Engineer: What surface does this minibinder cover? The target is a TrmH family RNA methyltransferase from Candidatus Saccharibacteria.

Target sequence: MDSKKGKAVAREIHLILHNIRSILNVGAILRTAEGLGAERVIFSGYTPTPLPVSKELPHIAENITAKIHKTALGAEAYLNLAATDNIIQILEDYHAEGFQLVGLENNFNDPRLIQINSPNFQKQIGQKIVLILGEEVEGISDELKALCDRFVEIPMVGRKESFNVSVATGMILYELKCYNIENRS

Starting binder, 89 residues: MKSYNSPEEALQYIDFYIFYFDDLLDDDDFDDDGDELSDEDLEELIQYRQEKFESFGTDDEEANEKYEKKMEKLKEKIEEYKEKKKKKQ

Modelled complex:
Amino acid sequence: MDSKKGKAVAREIHLILHNIRSILNVGAILRTAEGLGAERVIFSGYTPTPLPVSKELPHIAENITAKIHKTALGAEAYLNLAATDNIIQILEDYHAEGFQLVGLENNFNDPRLIQINSPNFQKQIGQKIVLILGEEVEGISDELKALCDRFVEIPMVGRKESFNVSVATGMILYELKCYNIENRS
Amino acid sequence: MKSYNSPEEALQYIDFYIFYFDDLLDDDDFDDDGDELSDEDLEELIQYRQEKFESFGTDDEEANEKYEKKMEKLKEKIEEYKEKKKKKQ
Repeated sequence: MDSKKGKAVAREIHLILHNIRSILNVGAILRTAEGLGAERVIFSGYTPTPLPVSKELPHIAENITAKIHKTALGAEAYLNLAATDNIIQILEDYHAEGFQLVGLENNFNDPRLIQINSPNFQKQIGQKIVLILGEEVEGISDELKALCDRFVEIPMVGRKESFNVSVATGMILYELKCYNIENRS
Repeated sequence: MKSYNSPEEALQYIDFYIFYFDDLLDDDDFDDDGDELSDEDLEELIQYRQEKFESFGTDDEEANEKYEKKMEKLKEKIEEYKEKKKKKQ
């Protein structure tokens, strides 16, 4: 599997999928996370969660695992997957370990927000980060936002208000893992 | 440290399963026989969600009204799933 050429990427990126509703989005995010080299993916809340890390009823977990596989296409087998029952605690633990907590949001009027196309984007995002993904419509709760150090947004130039979460995740991960891409084309 | 086991979280899981069955009903691959949920699986899901909500106590009228509406909607989606499953057979 040839994921990159001509670039050394030092950033350590862990993903937290918090209350993602769509099984299709979860599988797509897992495929993207594997392809771009995320170090860990953590399932939180009601996010569809595959076996063996799922805590759902066994036959429901089997069904969810099969549906995730349809879009993840086996990528989930190569990832470091975990689940948490306490997202606040795990975020605090990451913070104590020196990780920067980064939320994916749009149209958030807050000084912590950085657009992916900002000239200083790469300097303002740390070398060890947790990227937090929220619910497709409601985003990240205010309680979790209070714990984040930064937020990243992809500016929208068309008429839609946001990208699908799996697409946005791919754009952000690519930029953070492969930020010197002009030498690759 | 906060527990995620609250009445609000229990209601959120019921909402999730409403969307989960909507996704299953819209899935073009509905015929994937290895992944079908039996009537017993569906009854266990309903009972588990009911028991989870009831474990927090039931004196909050607003929460109980939300629960009843959401459970009714979940049961409707489950019946649609059962009917679609029968047509496949």

Analyst: It covers a patch of helices and loops where the target's Ile23, Tyr46, Pro48, Leu57, Ile60 and Ile64 offer hydrophobic surface, alongside the positively charged Arg21, Lys67 and Lys70. The binder meets it mainly with its first two helices and the acidic loop between them. All structures and binding effects here are computed predictions, not laboratory measurements.

Engineer: Should I worry that F19W/D29A/R49Y might wreck binding?

Analyst: No, predicted binding is about the same, so the starting design remains the current lead. In helix 1, the larger Trp19 keeps the contact with target Arg21 and also reaches Tyr46. Loop residue Ala29 loses the salt bridge to target Lys70, but the pose shifts and binder Asp33 forms one, perhaps compensating. Position 49 still only grazes target Glu56.

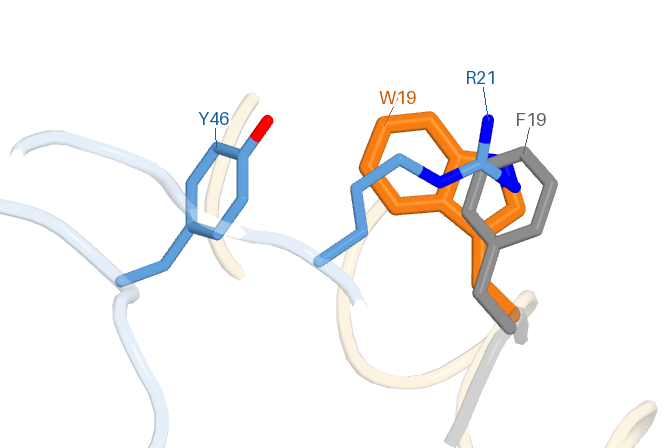
F19W beside target Arg21 and Tyr46, with the old side chain gray, the new one orange and target residues blue. Here and below, any dashes link polar atoms that lie close in one sampled model; the text counts only contacts that most of the models share.

Engineer: Is Y4K/D41F a stronger binder, a weaker one, or no different?

Analyst: A far weaker one, by prediction. The binder's loop residue Tyr4 normally rests against target Asp85, and Asp41 in helix 2 hydrogen-bonds to target His59. Phenylalanine cannot make that bond, but the mutant has no reliable pose, and either substitution could be responsible.

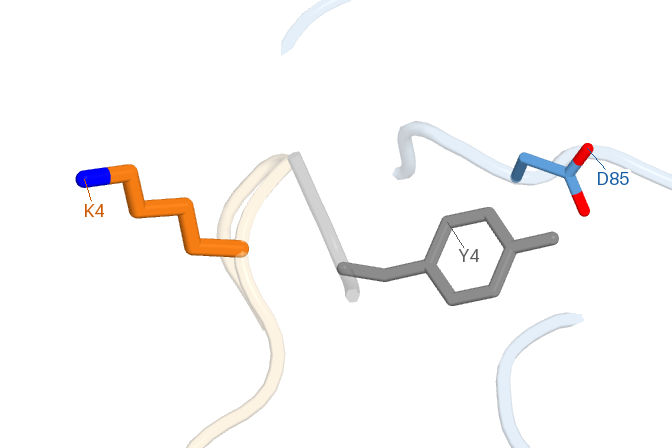
Y4K with target Asp85.

Engineer: In your view, is M1S/Y4M/E44L a gain or a loss?

Analyst: A large predicted loss, with no dependable placement on the target. Binder Met1 has no lasting contact to give up, whereas Tyr4 meets target Asp85 and Glu44 lies against target Leu57. Both mutants lacking Tyr4 fare badly, suggesting its ring matters, though neither isolates it.

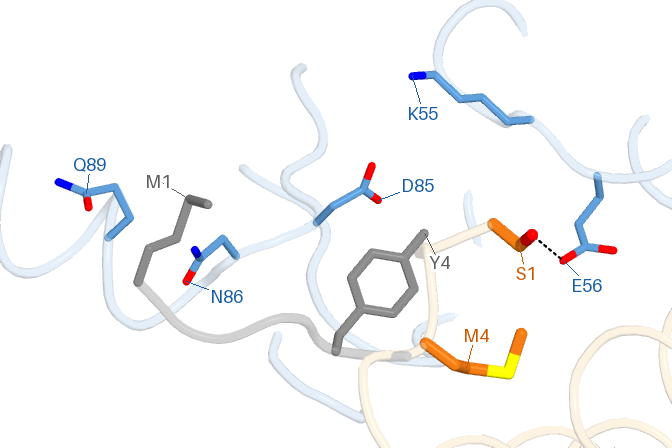
Y4M and M1S with target Lys55, Glu56, Asp85, Asn86 and Gln89.

Engineer: Does Y20Q hold the target more tightly?

Analyst: Seemingly not; its modelled grip loosens. Tyr20 in helix 1 nestles against target Ile23 and Ile64 and hydrogen-bonds to Asn63. The mutant's pose is uncertain, but glutamine probably lacks the broad nonpolar face that suits those isoleucines.

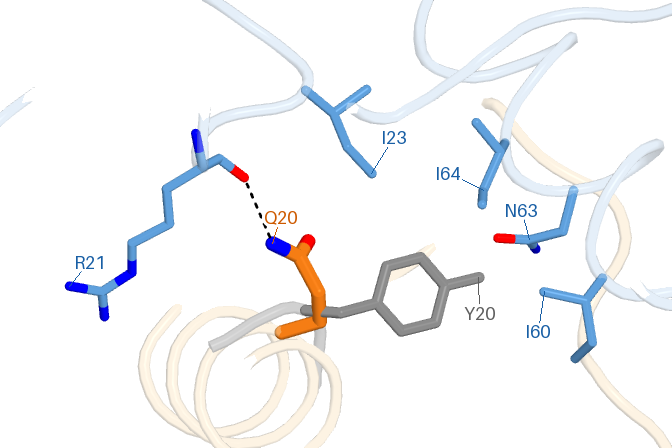
Y20Q among target Arg21, Ile23, Ile60, Asn63 and Ile64.

Engineer: Which binds more tightly, E36L/E44R or the current lead?

Analyst: The current lead is predicted to. Loop position 36 has no stable target contact either way, and Arg44 leans on target Leu57 as glutamate does. Binder Leu45 gains contact with target Ile60, but binder Asp35 loses its backbone hydrogen bond to target Asn63, which may contribute to the decline.

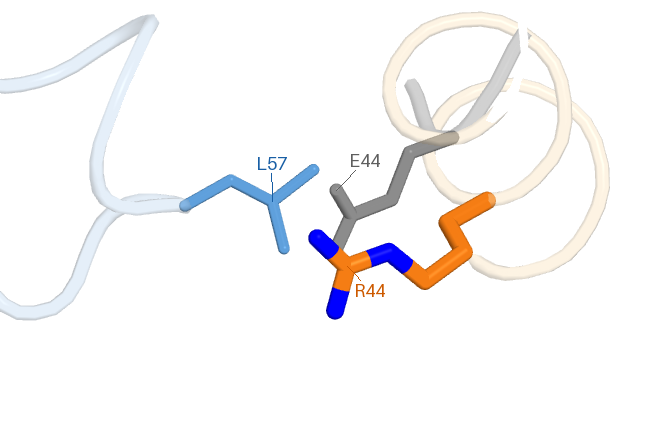
E44R with target Leu57.

Engineer: Is binding gained or reduced with D27E?

Analyst: Neither; computed binding is about level, and the substitution is not kept. The longer acid preserves this loop position's salt bridge to target Lys67, so charge may matter more than reach. New contacts, from binder Phe16 to target Arg21 and binder Arg49 to target Glu56, bring no evident benefit.

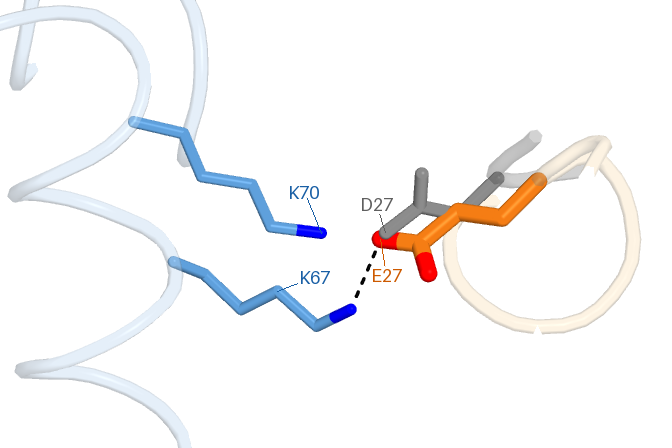
D27E with target Lys67 and Lys70.

Engineer: I'm worried D41E might damage binding. Should I be?

Analyst: Yes, binding is predicted to worsen. Binder Asp41 both touches and hydrogen-bonds to target His59. Glutamate keeps the charge but adds a methylene, so the shorter side chain may fit better, although there is no trustworthy mutant pose to confirm that.

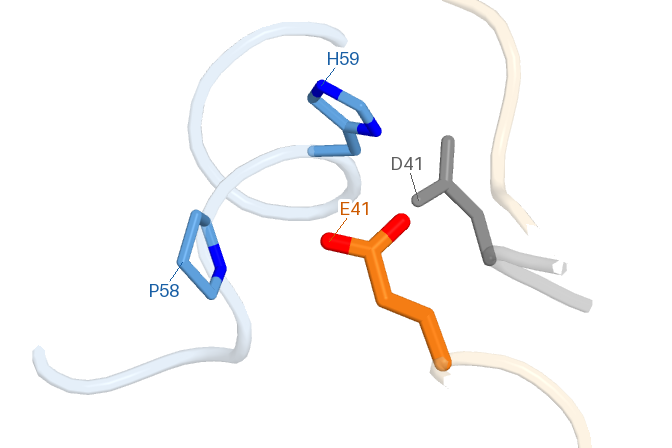
D41E with target Pro58 and His59.

Engineer: How would you sort Y13F/E36I/E44S: stronger, weaker or unchanged?

Analyst: Much weaker in the prediction, and without a settled pose. Tyr13 in helix 1 lies against target Tyr46 and hydrogen-bonds to the backbone of Gly45. Phenylalanine removes its hydroxyl, Ser44 offers target Leu57 less surface, and Ile36 takes a charge from the binder's loop. Their effects cannot be separated.

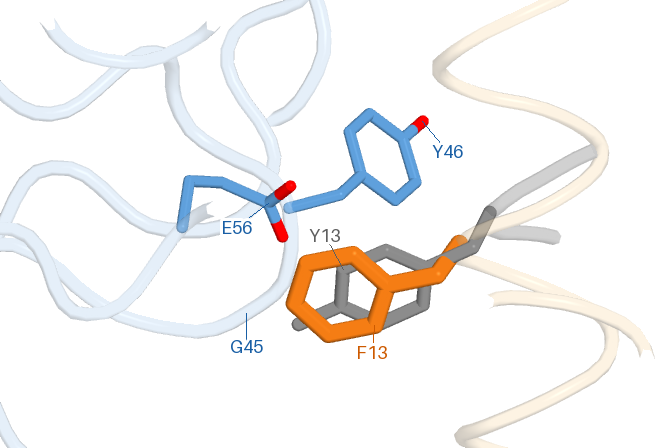
Y13F with target Gly45, Tyr46 and Glu56.

Engineer: Would you call N5K/Y13N/Y20F a gain or a loss?

Analyst: A predicted loss. Binder position 5, previously unengaged, gains a salt bridge to target Asp85. However, Asn13 gives up target Gly45 and Tyr46 and merely brushes Glu56, while Phe20 keeps target Ile23 and Ile64 but loses the bond to Asn63. The pose also shifts, and binder Asp41 loses its hydrogen bond. Removing the ring at 13 is one plausible cause.

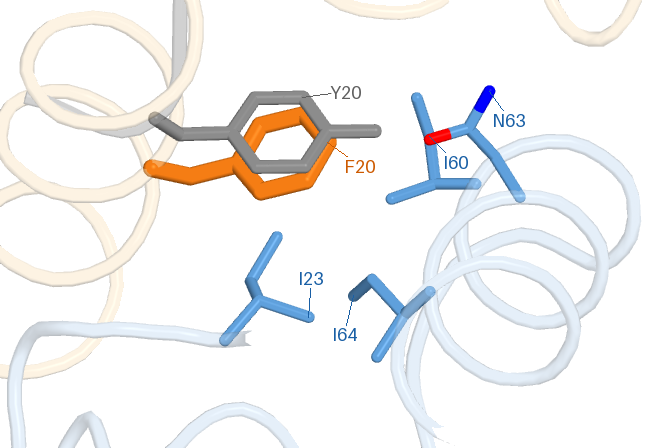
Y20F with target Ile23, Ile60, Asn63 and Ile64.

Engineer: Does K2I/D41Q grip the target more firmly?

Analyst: No, its hold is expected to weaken, and its placement is unclear. Binder Lys2 only skims target Glu143, whereas Asp41 engages target His59. Glutamine is another longer replacement at 41, consistent with a preference for aspartate, though Ile2 may share the blame.

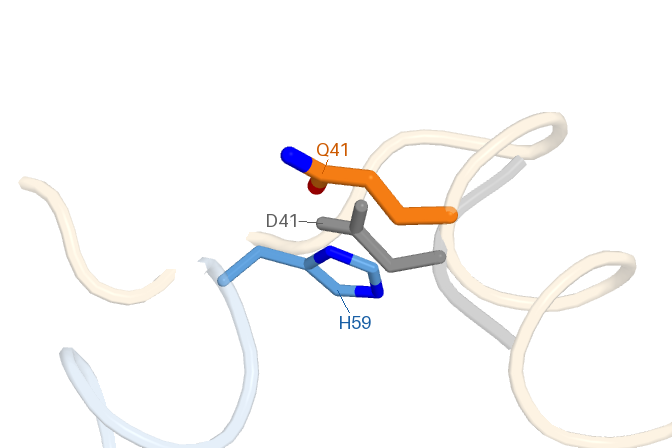
D41Q with target His59.

Engineer: Between L24S and the current lead, which binds more tightly?

Analyst: The current lead, by a wide predicted margin. Leu24 in helix 1 presses against target Lys67, whose side chain has a long hydrocarbon stem. Small, polar serine probably cannot supply that packing, and it also favors helices less. No convincing pose emerges for it.

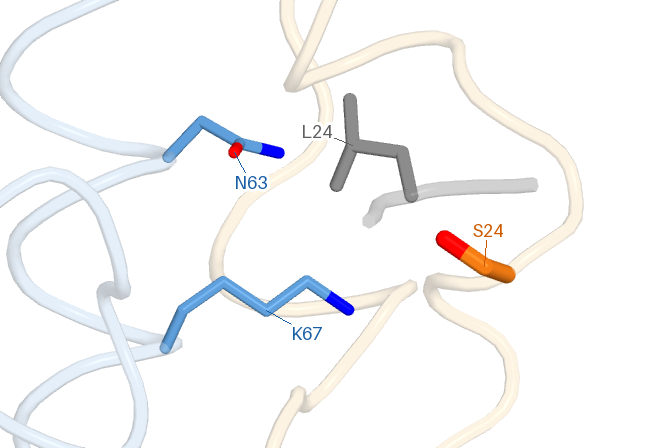
L24S laid onto the earlier design's pose, with target Asn63 and Lys67.

Engineer: Does binding rise or fall with K2L/L45I?

Analyst: It is predicted to fall. Leu45 in helix 2 contacts target Leu57, and isoleucine branches closer to the backbone, which could disturb that fit. Binder Lys2, with its faint contact to target Glu143, is replaced too, and the unresolved pose leaves the cause open.

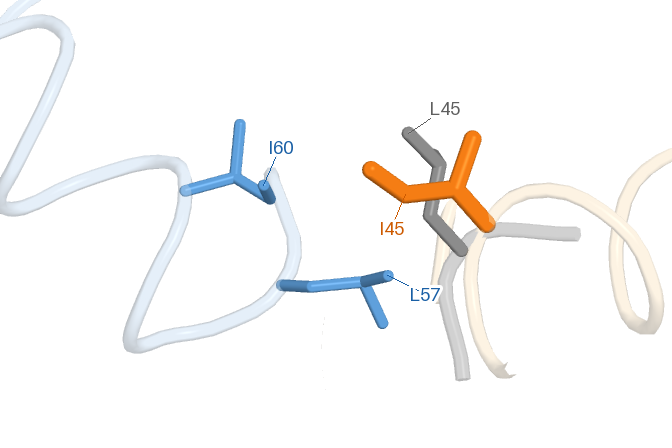
L45I with target Leu57 and Ile60.

Engineer: Is there reason to fear that D23E spoils binding?

Analyst: No, it is predicted to enhance binding, and this mutant becomes the current lead. Neither acid at this helix 1 position holds a steady target contact, though binder Phe16 now reaches target Arg21. Glutamate favors helices more than aspartate does, so it may stabilize the binding helix.

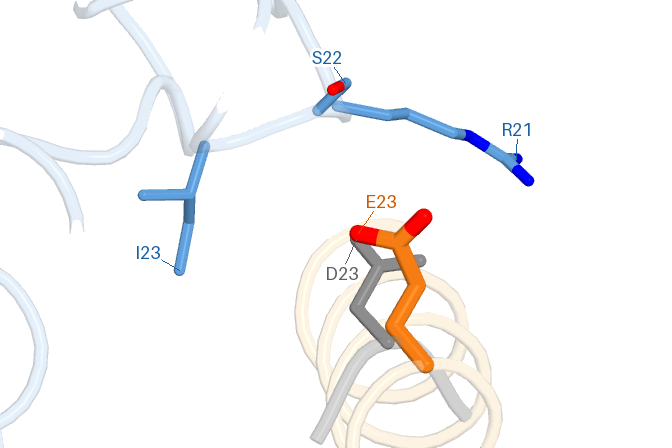
D23E with target Arg21, Ser22 and Ile23.

Engineer: Where does Y13F/F16Y/F30Q belong: stronger, weaker or no change?

Analyst: No appreciable computed change, so it is not carried forward. Binder Phe13 loses its hydrogen bond but still covers target Gly45 and Tyr46, and Tyr16 retains target Arg21, Tyr46 and Pro48. Keeping both rings may be enough. In the loop, Gln30 loses Phe30's contacts with target Ile23, Leu24 and Lys67, and binder Asp35 loses its bond to target Asn63. The contacts don't explain why that costs so little.

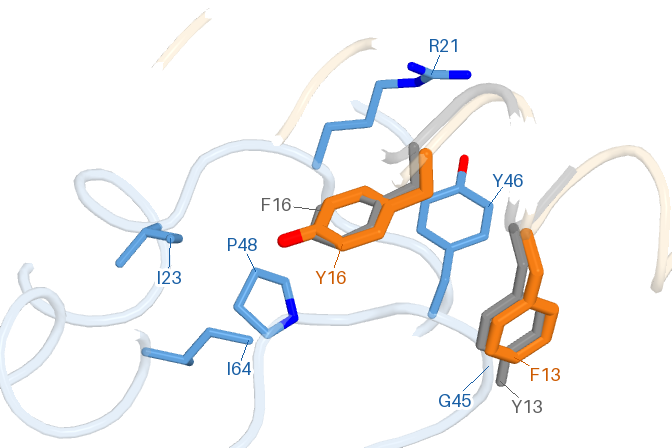
F16Y and Y13F with target Arg21, Ile23, Gly45, Tyr46, Pro48 and Ile64.

Engineer: Do you see K2H/Y20F/Y48F as a gain or a loss?

Analyst: A predicted gain, and all three substitutions join D23E in the current lead. Binder Phe20 stays against target Ile23 without the hydrogen bond to Asn63, and Phe48 in helix 2 stays against target Leu57. His2 lightly touches target Glu143, where lysine in the preceding lead has no steady contact. Less polar rings may suit these hydrophobic partners, but no single substitution can take the credit.

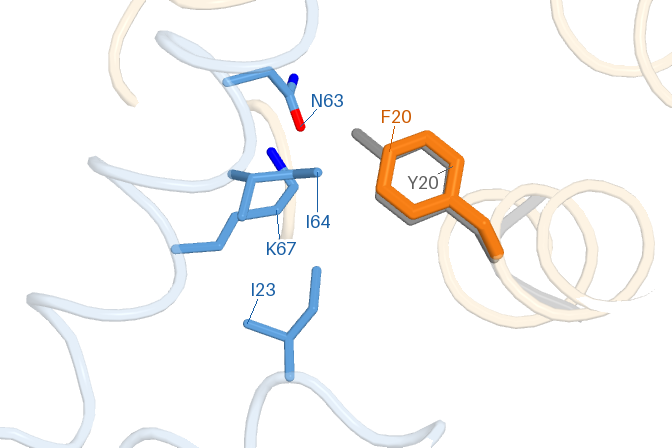
Y20F with target Ile23, Asn63, Ile64 and Lys67.

Engineer: Does F19D/D33P/D41Q hold on more tightly?

Analyst: No, its modelled grip loosens sharply, leaving no reliable pose. Asp19 removes the binder ring that covers target Arg21 and Ser22, Pro33 removes the charge paired with target Lys70, and Gln41 alters the partner of target His59. Any of these could hurt.

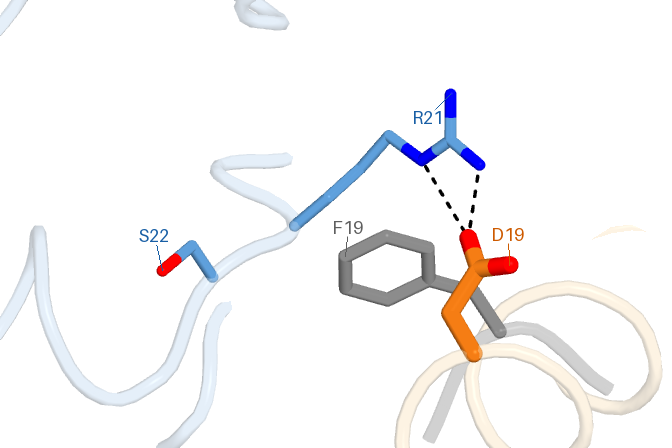
F19D with target Arg21 and Ser22.

Engineer: Compare Q50K with the current lead. Which binds more tightly?

Analyst: The current lead does, in the prediction. Neither glutamine nor lysine at this helix 2 position consistently touches the target. Binder Phe30 gains contact with target Leu24 while binder Asp35 loses target Ala66, which does not clearly explain the decline.

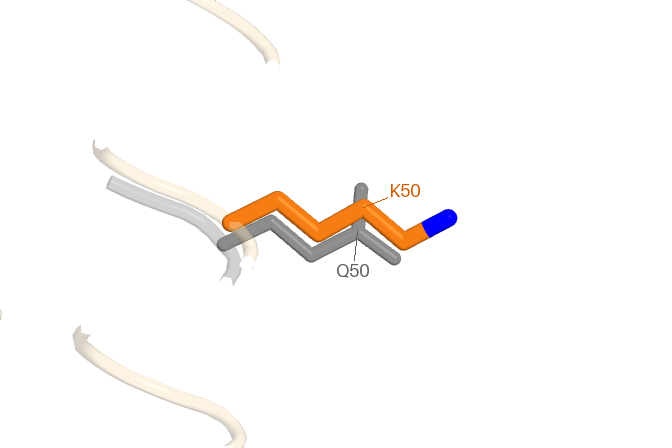
Q50K, with no target residue close enough to be drawn.

Engineer: Is binding gained or reduced with H2R/K70L?

Analyst: Gained, as modelled, and both substitutions are kept. Binder Arg2 only grazes target Glu143, like histidine, and binder position 70 in helix 3 has no steady target contact before or after. The additions appear in helix 1: Asp15 forms a salt bridge with target Arg21, and Glu23 touches and hydrogen-bonds to target Ser22. The effect looks indirect and could come from either substitution.

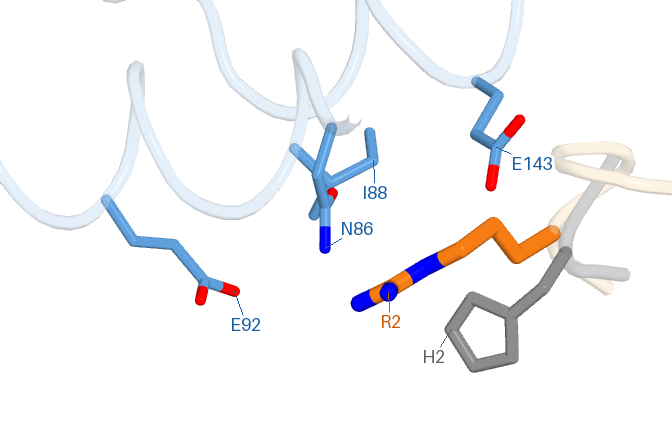
H2R with target Asn86, Ile88, Glu92 and Glu143.

Engineer: Which design is best overall?

Analyst: The one carrying K2R/Y20F/D23E/Y48F/K70L relative to the start. Its predicted binding is far better, and its interface is modelled with confidence.

Final sequence: MRSYNSPEEALQYIDFYIFFFDELLDDDDFDDDGDELSDEDLEELIQFRQEKFESFGTDDEEANEKYEKLMEKLKEKIEEYKEKKKKKQ

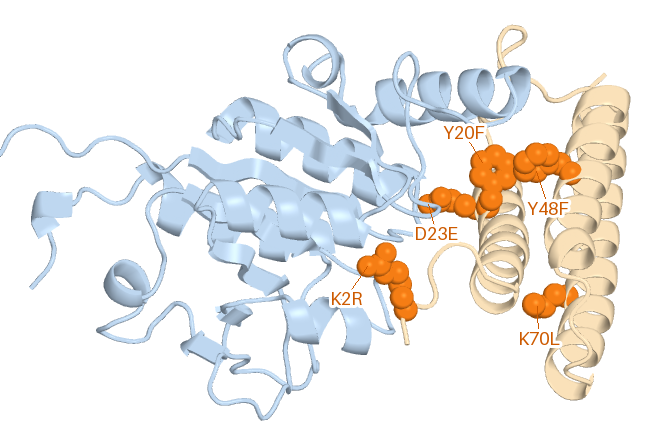
The whole final complex, with the target pale blue, the binder pale orange and side chains that differ from the start as orange spheres.

Engineer: What does this target want from a binder?

Analyst: The predictions favor an aromatic face on helix 1: rings at 13 and 16 against target Tyr46, at 19 against target Arg21, and at 20 against target Ile23 and Ile64. The hydroxyls at 13 and 20 appear dispensable. That helix also does better with glutamate at 23, beside target Ser22, and leucine at 24, against target Lys67.

On helix 2, they favor the short Asp41 beside target His59, with Glu44, Leu45 and Phe48 around target Leu57. In the loops, binder Tyr4 covers target Asp85, and acids pair with target Lys67 and Lys70, though which acid does so can vary.

The clearest things to avoid are glutamine at 20, serine at 24, glutamate at 41 and lysine at 50, each predicted to weaken binding on its own. Removing the rings at 4, 13 or 19, or replacing Glu44 or Leu45, also looks risky, though that evidence comes only from combined substitutions.